# Tuning a nanobody against a nucleotidyltransferase domain protein

The target is a bacterial nucleotidyltransferase domain-containing protein.

Target sequence: MKTCIVPLFTELISIAMKTVGLAEPLRDALAPLAAKITAAFAYGSVAKRSDTAISNIDLMVISDSVIYADVYAALEPVSSRLGRTVNPTVYRRQQLARRVKKGAAFTTRVLQQPKIWLIGSEDVLPA

Starting nanobody, numbered sequentially rather than by an antibody scheme: QVQLQESGGGLVQPGGSLRLSCAASGTDLSLGTVGWYRQAPGKERELVASIDRFGETEYAESVEGRFTISRDNVKNTLYLQMNSLKPEDTAMYYCRDDTYDSWGQGTQVTVSS

Predicted starting complex, target first:
Amino acid sequence: MKTCIVPLFTELISIAMKTVGLAEPLRDALAPLAAKITAAFAYGSVAKRSDTAISNIDLMVISDSVIYADVYAALEPVSSRLGRTVNPTVYRRQQLARRVKKGAAFTTRVLQQPKIWLIGSEDVLPA
Amino acid sequence: QVQLQESGGGLVQPGGSLRLSCAASGTDLSLGTVGWYRQAPGKERELVASIDRFGETEYAESVEGRFTISRDNVKNTLYLQMNSLKPEDTAMYYCRDDTYDSWGQGTQVTVSS
Repeated sequence: MKTCIVPLFTELISIAMKTVGLAEPLRDALAPLAAKITAAFAYGSVAKRSDTAISNIDLMVISDSVIYADVYAALEPVSSRLGRTVNPTVYRRQQLARRVKKGAAFTTRVLQQPKIWLIGSEDVLPA
Repeated sequence: QVQLQESGGGLVQPGGSLRLSCAASGTDLSLGTVGWYRQAPGKERELVASIDRFGETEYAESVEGRFTISRDNVKNTLYLQMNSLKPEDTAMYYCRDDTYDSWGQGTQVTVSS
């Protein structure tokens, strides 16, 4: 009986995603929620192009009505298909603005980093 | 199902202190933003304090410097330390978990004038 050596399909998918980009499958996963999302983007190693095939994909989602549970459920199929954890963080618009105003260290740093935009653009973020 | 149980409210004199607790089940308070809100009779519910998954906090201007929010991830419990209490702090205090848009039933804080 021969066991087929399964190549690292997760690795192959990651290579293809770096060639084609991660934005489209993530954007497609969020599409059912898009009308209620003010902004969504990837940040961290993926957005800086310093990630590996197994790196988490960190997302920030800004919405006044969509909750973490909705986003997590929407992203679960694409996370499974990619073989990578997709970590959403969800803020309401005013929550984010207040954190930026007070100079919260992490939030300010994320907003100043490179982003892979899924929904919205830089101009909807607080200064 | 998510359950949030507040405790620690009561009657206290002006200048006194209370510590509120919110024990959670059916949710992990470390995944998102959790917070304390309050509602005085005839007023809208307002944010008192919140803490996000990264540990970054915010406070209503009226309580900043007097109140401290914290979260114990091992006990899955949210806290509000309230110092230098004033009569205008009298309200029903609610715990909220943004992850599931869930609220507790509230605990009454009354600061005698």

All structures and binding outcomes here are computed; none is measured.

## 1. Isoleucine 51 to valine

Problem: The binder's Ile51, in CDR2, only grazes target Arg99. Does valine make the binder stick better?

Solution: No, predicted binding stays roughly where it was, and the starting design remains the baseline. Valine also just brushes Arg99, so the missing carbon probably matters little.

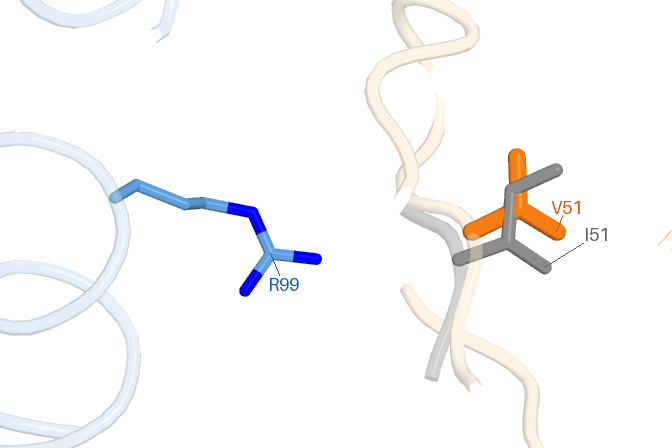
Isoleucine 51 to valine beside target Arg99, with the old side chain gray, the new orange and the target blue. Each close-up shows one of several predicted models, with close polar atoms joined by dashes; a bond that most other predictions lack is treated as absent in the text.

## 2. Aspartate 52 to methionine

Problem: Asp52 in CDR2 lies against target Tyr91 and Arg99, hydrogen-bonding to the first and salt-bridging the second. With methionine, does binding drop?

Solution: Yes, predicted binding drops sharply. No reliable pose emerges, but a likely cause is that methionine cannot replace either polar interaction.

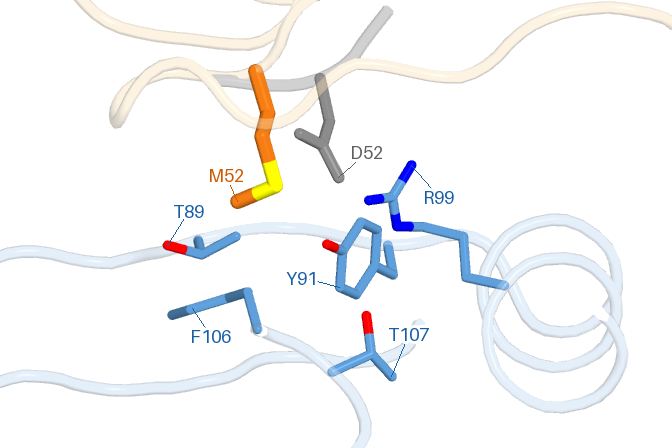
Aspartate 52 to methionine, near target Tyr91 and Arg99.

## 3. Aspartate 98 to glutamate

Problem: Asp98 in CDR3 salt-bridges target Arg92 and hydrogen-bonds to Gln95. Does glutamate improve on the baseline?

Solution: Yes, predicted binding improves, and this variant becomes the baseline. The contacts are unchanged and do not explain the gain; perhaps the longer side chain reaches them more comfortably.

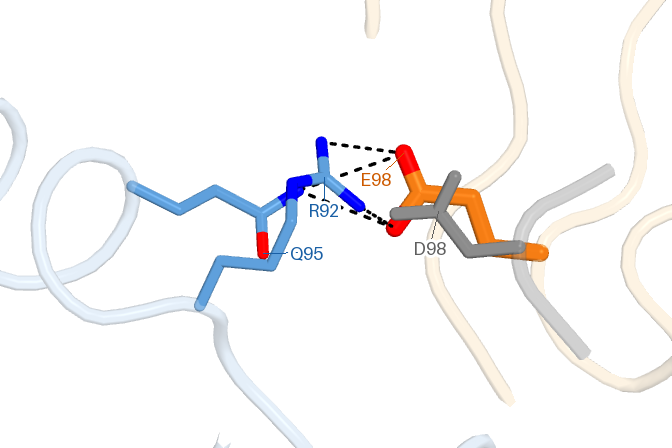
Aspartate 98 to glutamate, with target Arg92 and Gln95.

## 4. Serine 50 to aspartate

Problem: In the baseline, Ser50 of CDR2 hardly reaches target Arg99. Does aspartate make the binder hold tighter?

Solution: Yes, it improves modelled binding, and the mutation is kept. Asp50 salt-bridges Arg99, which also gains a hydrogen bond to the backbone of binder Glu56. Another acid appears to suit this positive patch.

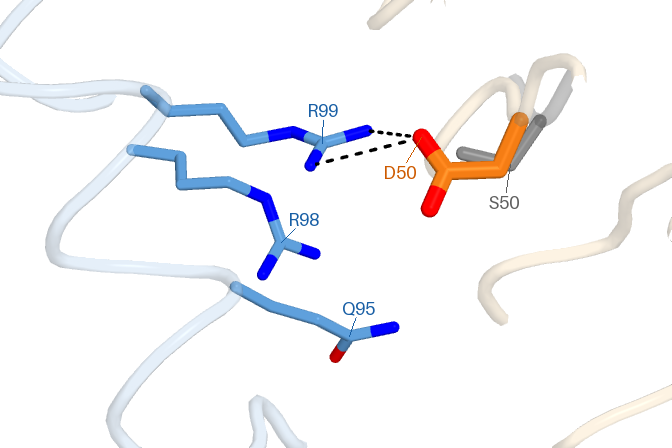
Serine 50 to aspartate, with target Gln95, Arg98 and Arg99.

## 5. Glutamate 58 to tyrosine

Problem: Glu58 in CDR2 rests against target Arg98. Judge the tyrosine variant: does binding fall?

Solution: No, it holds steady in the prediction, and the baseline stays. Tyrosine lies against target Arg98 and Lys102, suggesting that an acid is optional here.

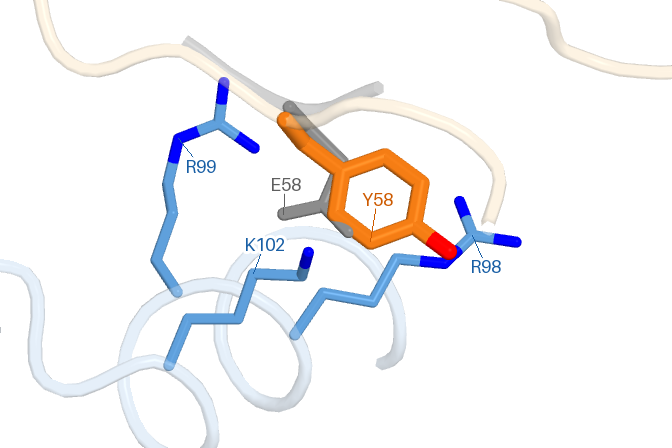
Glutamate 58 to tyrosine, with target Arg98, Arg99 and Lys102.

## 6. Glutamate 56 to aspartate

Problem: Glu56 in CDR2 touches target Ala104 and Phe106 and hydrogen-bonds to the backbone of Ala105 and Phe106, while its own backbone bonds to Arg99. Is aspartate an improvement?

Solution: No, computed binding is on a par, so glutamate stays. Aspartate retains only the Arg99 and Ala104 contacts, which suggests the others are dispensable.

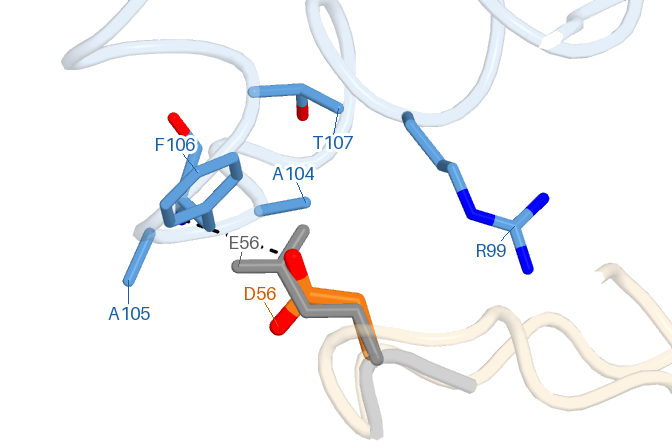
Glutamate 56 to aspartate, with target Arg99 and Ala104 through Thr107.

## 7. Aspartate 52 to isoleucine

Problem: Binder Asp52 both packs against and bonds to target Tyr91 and Arg99. Does isoleucine stick better?

Solution: No, it makes predicted binding much worse. Isoleucine touches both residues but forms neither the hydrogen bond nor the salt bridge, and binder Arg53, Phe54 and Glu98 lose contacts. Packing alone seems insufficient.

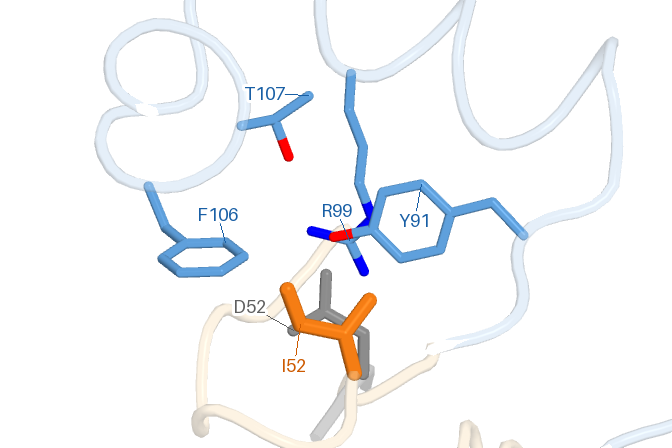
Aspartate 52 to isoleucine, near target Tyr91 and Arg99.

## 8. Leucine 31 to methionine, aspartate 50 to threonine

Problem: Leu31 in CDR1 leans on target Tyr68, and binder Asp50 salt-bridges target Arg99. With both mutated, does binding drop?

Solution: Yes, modelled binding drops steeply. Met31 still meets Tyr68, but Thr50 offers Arg99 only a hydrogen bond, and binder Glu56 loses its backbone bond to that arginine. The missing charge is a plausible cause, though neither mutation is isolated.

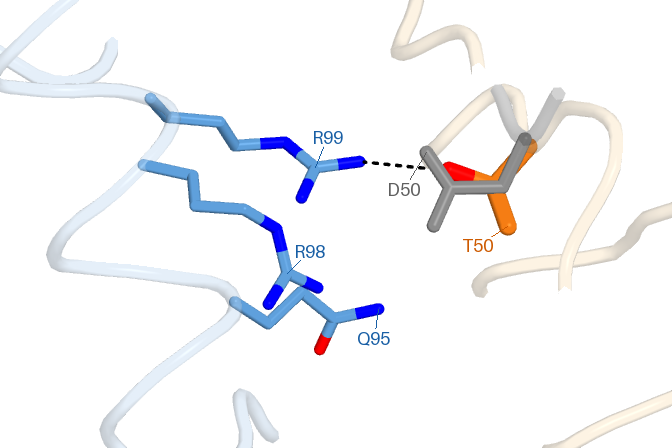
Aspartate 50 to threonine, with target Gln95, Arg98 and Arg99.

## 9. Glutamate 56 to arginine, threonine 99 to asparagine

Problem: Binder Glu56 engages target Arg99 and Ala104 through Phe106. Thr99 in CDR3 touches target Tyr68 and shares a backbone hydrogen bond with Ala69. Does this pair of mutations improve binding?

Solution: No, predicted binding declines greatly. Arg56 loses the bonds to the target's backbone, Asn99 only skims the surface, and other contacts rearrange. A positive charge near target Arg99 or a loosened CDR3 could be responsible.

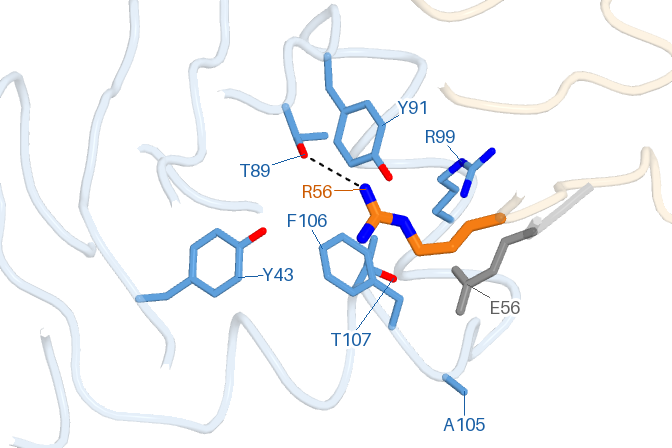
Glutamate 56 to arginine, near target Tyr91, Arg99 and Phe106.

## 10. Aspartate 52 to glycine

Problem: Glycine removes the binder side chain that bonds to target Tyr91 and Arg99. Does the binder stick better?

Solution: No, computed binding is far worse. Gly52 scarcely meets Arg99. Binder Glu56 takes over both partners but gives up its bonds to target Ala105 and Phe106, apparently a poor substitute for an acid at 52.

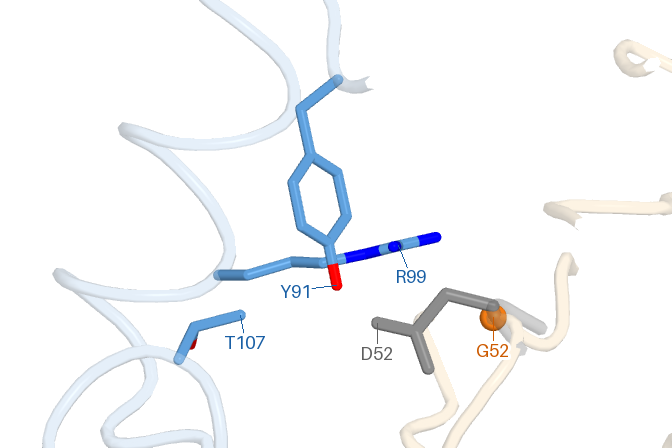
Aspartate 52 to glycine, with target Tyr91, Arg99 and Thr107.

## 11. Arginine 96 to aspartate

Problem: Arg96 in CDR3 sits close to another positive charge, target Arg92. Judge the charge reversal: does binding drop?

Solution: Yes, it is predicted to drop. Asp96 makes no lasting target contact. The contacts do not explain the loss; arginine may help shape the binder's own loop.

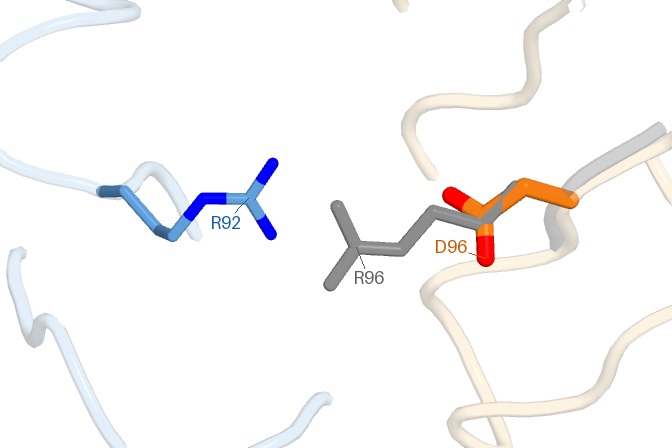
Arginine 96 to aspartate, with target Arg92.

## 12. Arginine 53 to tyrosine

Problem: Arg53 in CDR2 hydrogen-bonds to the backbone of target Pro88 and rests on Thr89. Does tyrosine improve on the baseline?

Solution: No, predicted binding is comparable, and arginine stays. Tyrosine keeps only the Thr89 contact, while binder Phe54 trades target Thr89 for Met60 and Thr107. These changes may cancel out.

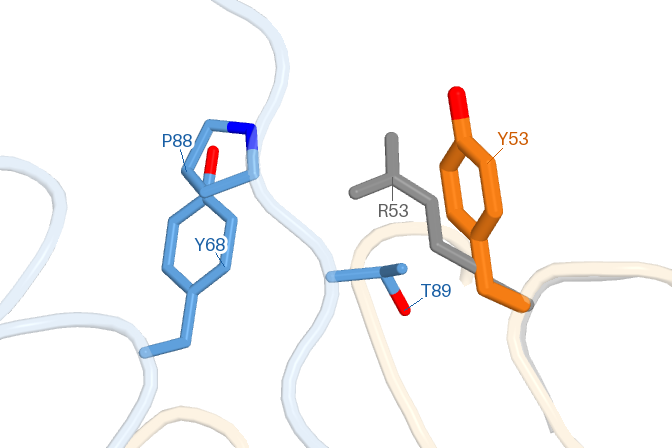
Arginine 53 to tyrosine, with target Tyr68, Pro88 and Thr89.

## 13. Aspartate 50 to tryptophan

Problem: Binder Asp50 pairs with the charge of target Arg99. Does tryptophan give a tighter hold?

Solution: No, it makes modelled binding much worse. Trp50 lies against target Gln95, while Arg99 loses this salt bridge and its bond to binder Glu56. Bulk seemingly cannot replace charge here.

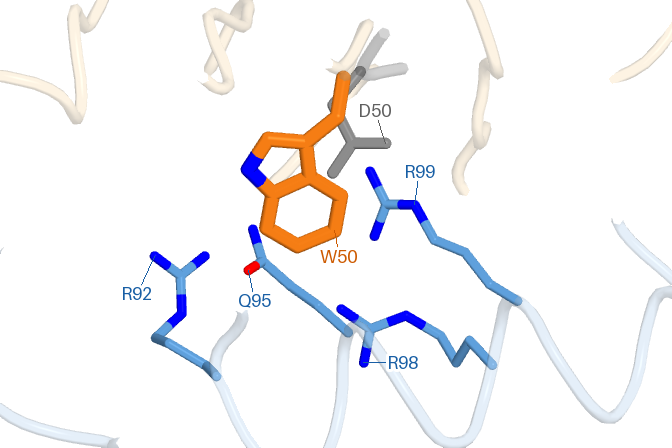
Aspartate 50 to tryptophan, near target Gln95 and Arg99.

## 14. Leucine 31 to proline

Problem: Binder Leu31 sits against target Tyr68. With proline, does binding fall?

Solution: Yes, predicted binding falls a long way. Proline still touches Tyr68, but binder Arg53 and Phe54 lose packing against target Thr89 and Tyr91, respectively. Its constrained backbone may distort CDR1 and disturb neighbouring CDR2.

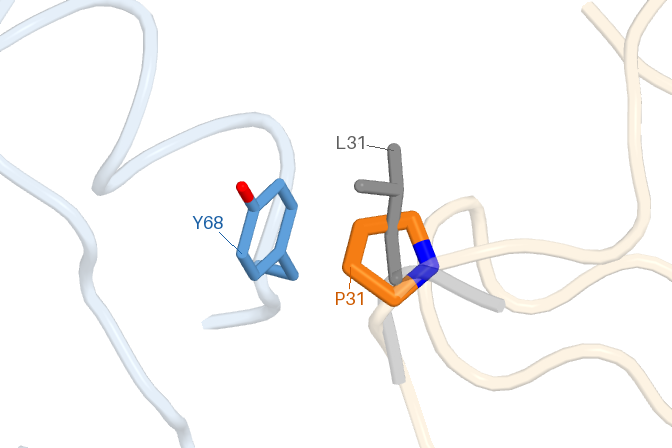
Leucine 31 to proline, with target Tyr68.

## 15. Aspartate 50 to tryptophan, aspartate 52 to glutamine

Problem: Both binder aspartates salt-bridge target Arg99, and Asp52 also bonds to target Tyr91. Does replacing them improve binding?

Solution: No, computed binding declines severely, and the complex cannot be modelled with confidence. Losing both acids is a likely cause, but tryptophan alone is already damaging, so glutamine's share is unknown.

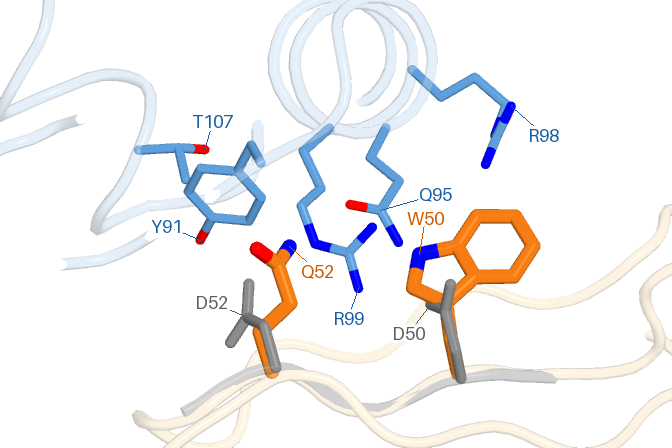
Aspartate 50 to tryptophan and aspartate 52 to glutamine, overlaid on the baseline pose near target Tyr91 and Arg99.

## 16. Leucine 31 to isoleucine, threonine 33 to isoleucine

Problem: In CDR1, Leu31 contacts target Tyr68, while Thr33 only brushes target Tyr91 and Gln95. Do two isoleucines make the binder stick better?

Solution: Yes, they improve predicted binding, and both join the baseline. Ile31 keeps the Tyr68 contact, and Ile33 settles against Tyr91 and Gln95, although binder Phe54 leaves Tyr91. Fuller packing at 33 may explain the gain, but neither mutation is tested alone.

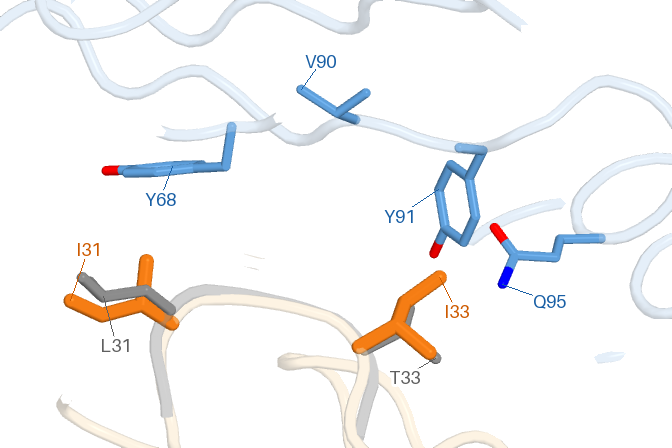
Leucine 31 and threonine 33 to isoleucine, near target Tyr68, Tyr91 and Gln95.

## 17. Isoleucine 33 to arginine, phenylalanine 54 to valine

Problem: Binder Ile33 touches target Tyr91 and Gln95, and Phe54 in CDR2 touches target Thr89 and Phe106. Judge this variant: does binding drop?

Solution: Yes, modelled binding drops heavily. Arg33 adds hydrogen bonds to target Gln95 and the Val90 backbone but approaches the positive Arg92 and Arg99. Val54 keeps only Phe106, and binder Tyr37 loses its hydrogen bond to Arg92. Repulsion and reduced packing could both contribute.

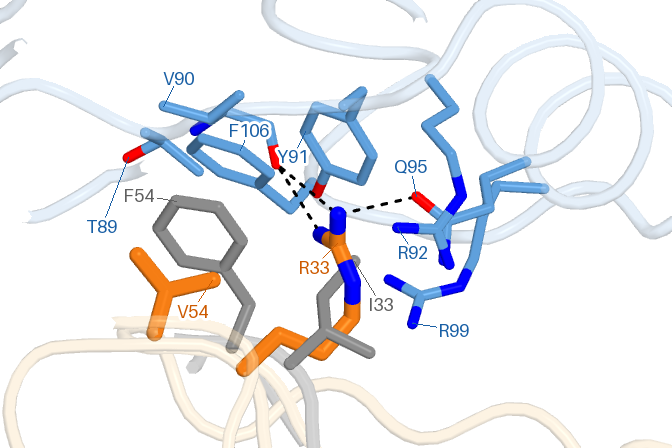
Isoleucine 33 to arginine and phenylalanine 54 to valine, near target Tyr91, Arg92, Arg99 and Phe106.

## The final design and what the target wants

The best design is variant 16: QVQLQESGGGLVQPGGSLRLSCAASGTDLSIGIVGWYRQAPGKERELVADIDRFGETEYAESVEGRFTISRDNVKNTLYLQMNSLKPEDTAMYYCRDETYDSWGQGTQVTVSS

It carries leucine 31 to isoleucine, threonine 33 to isoleucine, serine 50 to aspartate and aspartate 98 to glutamate. It is predicted to bind far better than the start, with a confidently modelled interface.

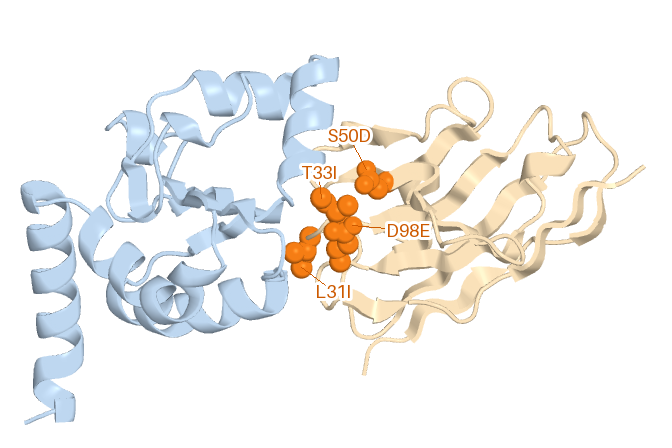
The final complex, with the target pale blue, the binder pale orange and the mutated side chains as orange spheres.

Above all, the predictions favor acids facing the target's arginines: binder aspartates at 50 and 52 for Arg99, and glutamate at 98 for Arg92 and Gln95. Asp52, which also bonds to target Tyr91, tolerates none of the replacements tried.

They also favor hydrophobic packing, with binder Ile31 on target Tyr68, Ile33 on target Tyr91 and Gln95, and Phe54 on target Thr89 and Phe106, though that evidence comes from paired mutations. There is more freedom at binder positions 53 and 58, which accept tyrosine, and 56, which accepts either acid.

The models disfavor uncharged residues at binder positions 50 and 52, proline at 31 and, less certainly, arginine at 33 or 56 and asparagine at 99. Charge matching has limits, too: they prefer arginine to aspartate at binder position 96, despite the nearby target Arg92.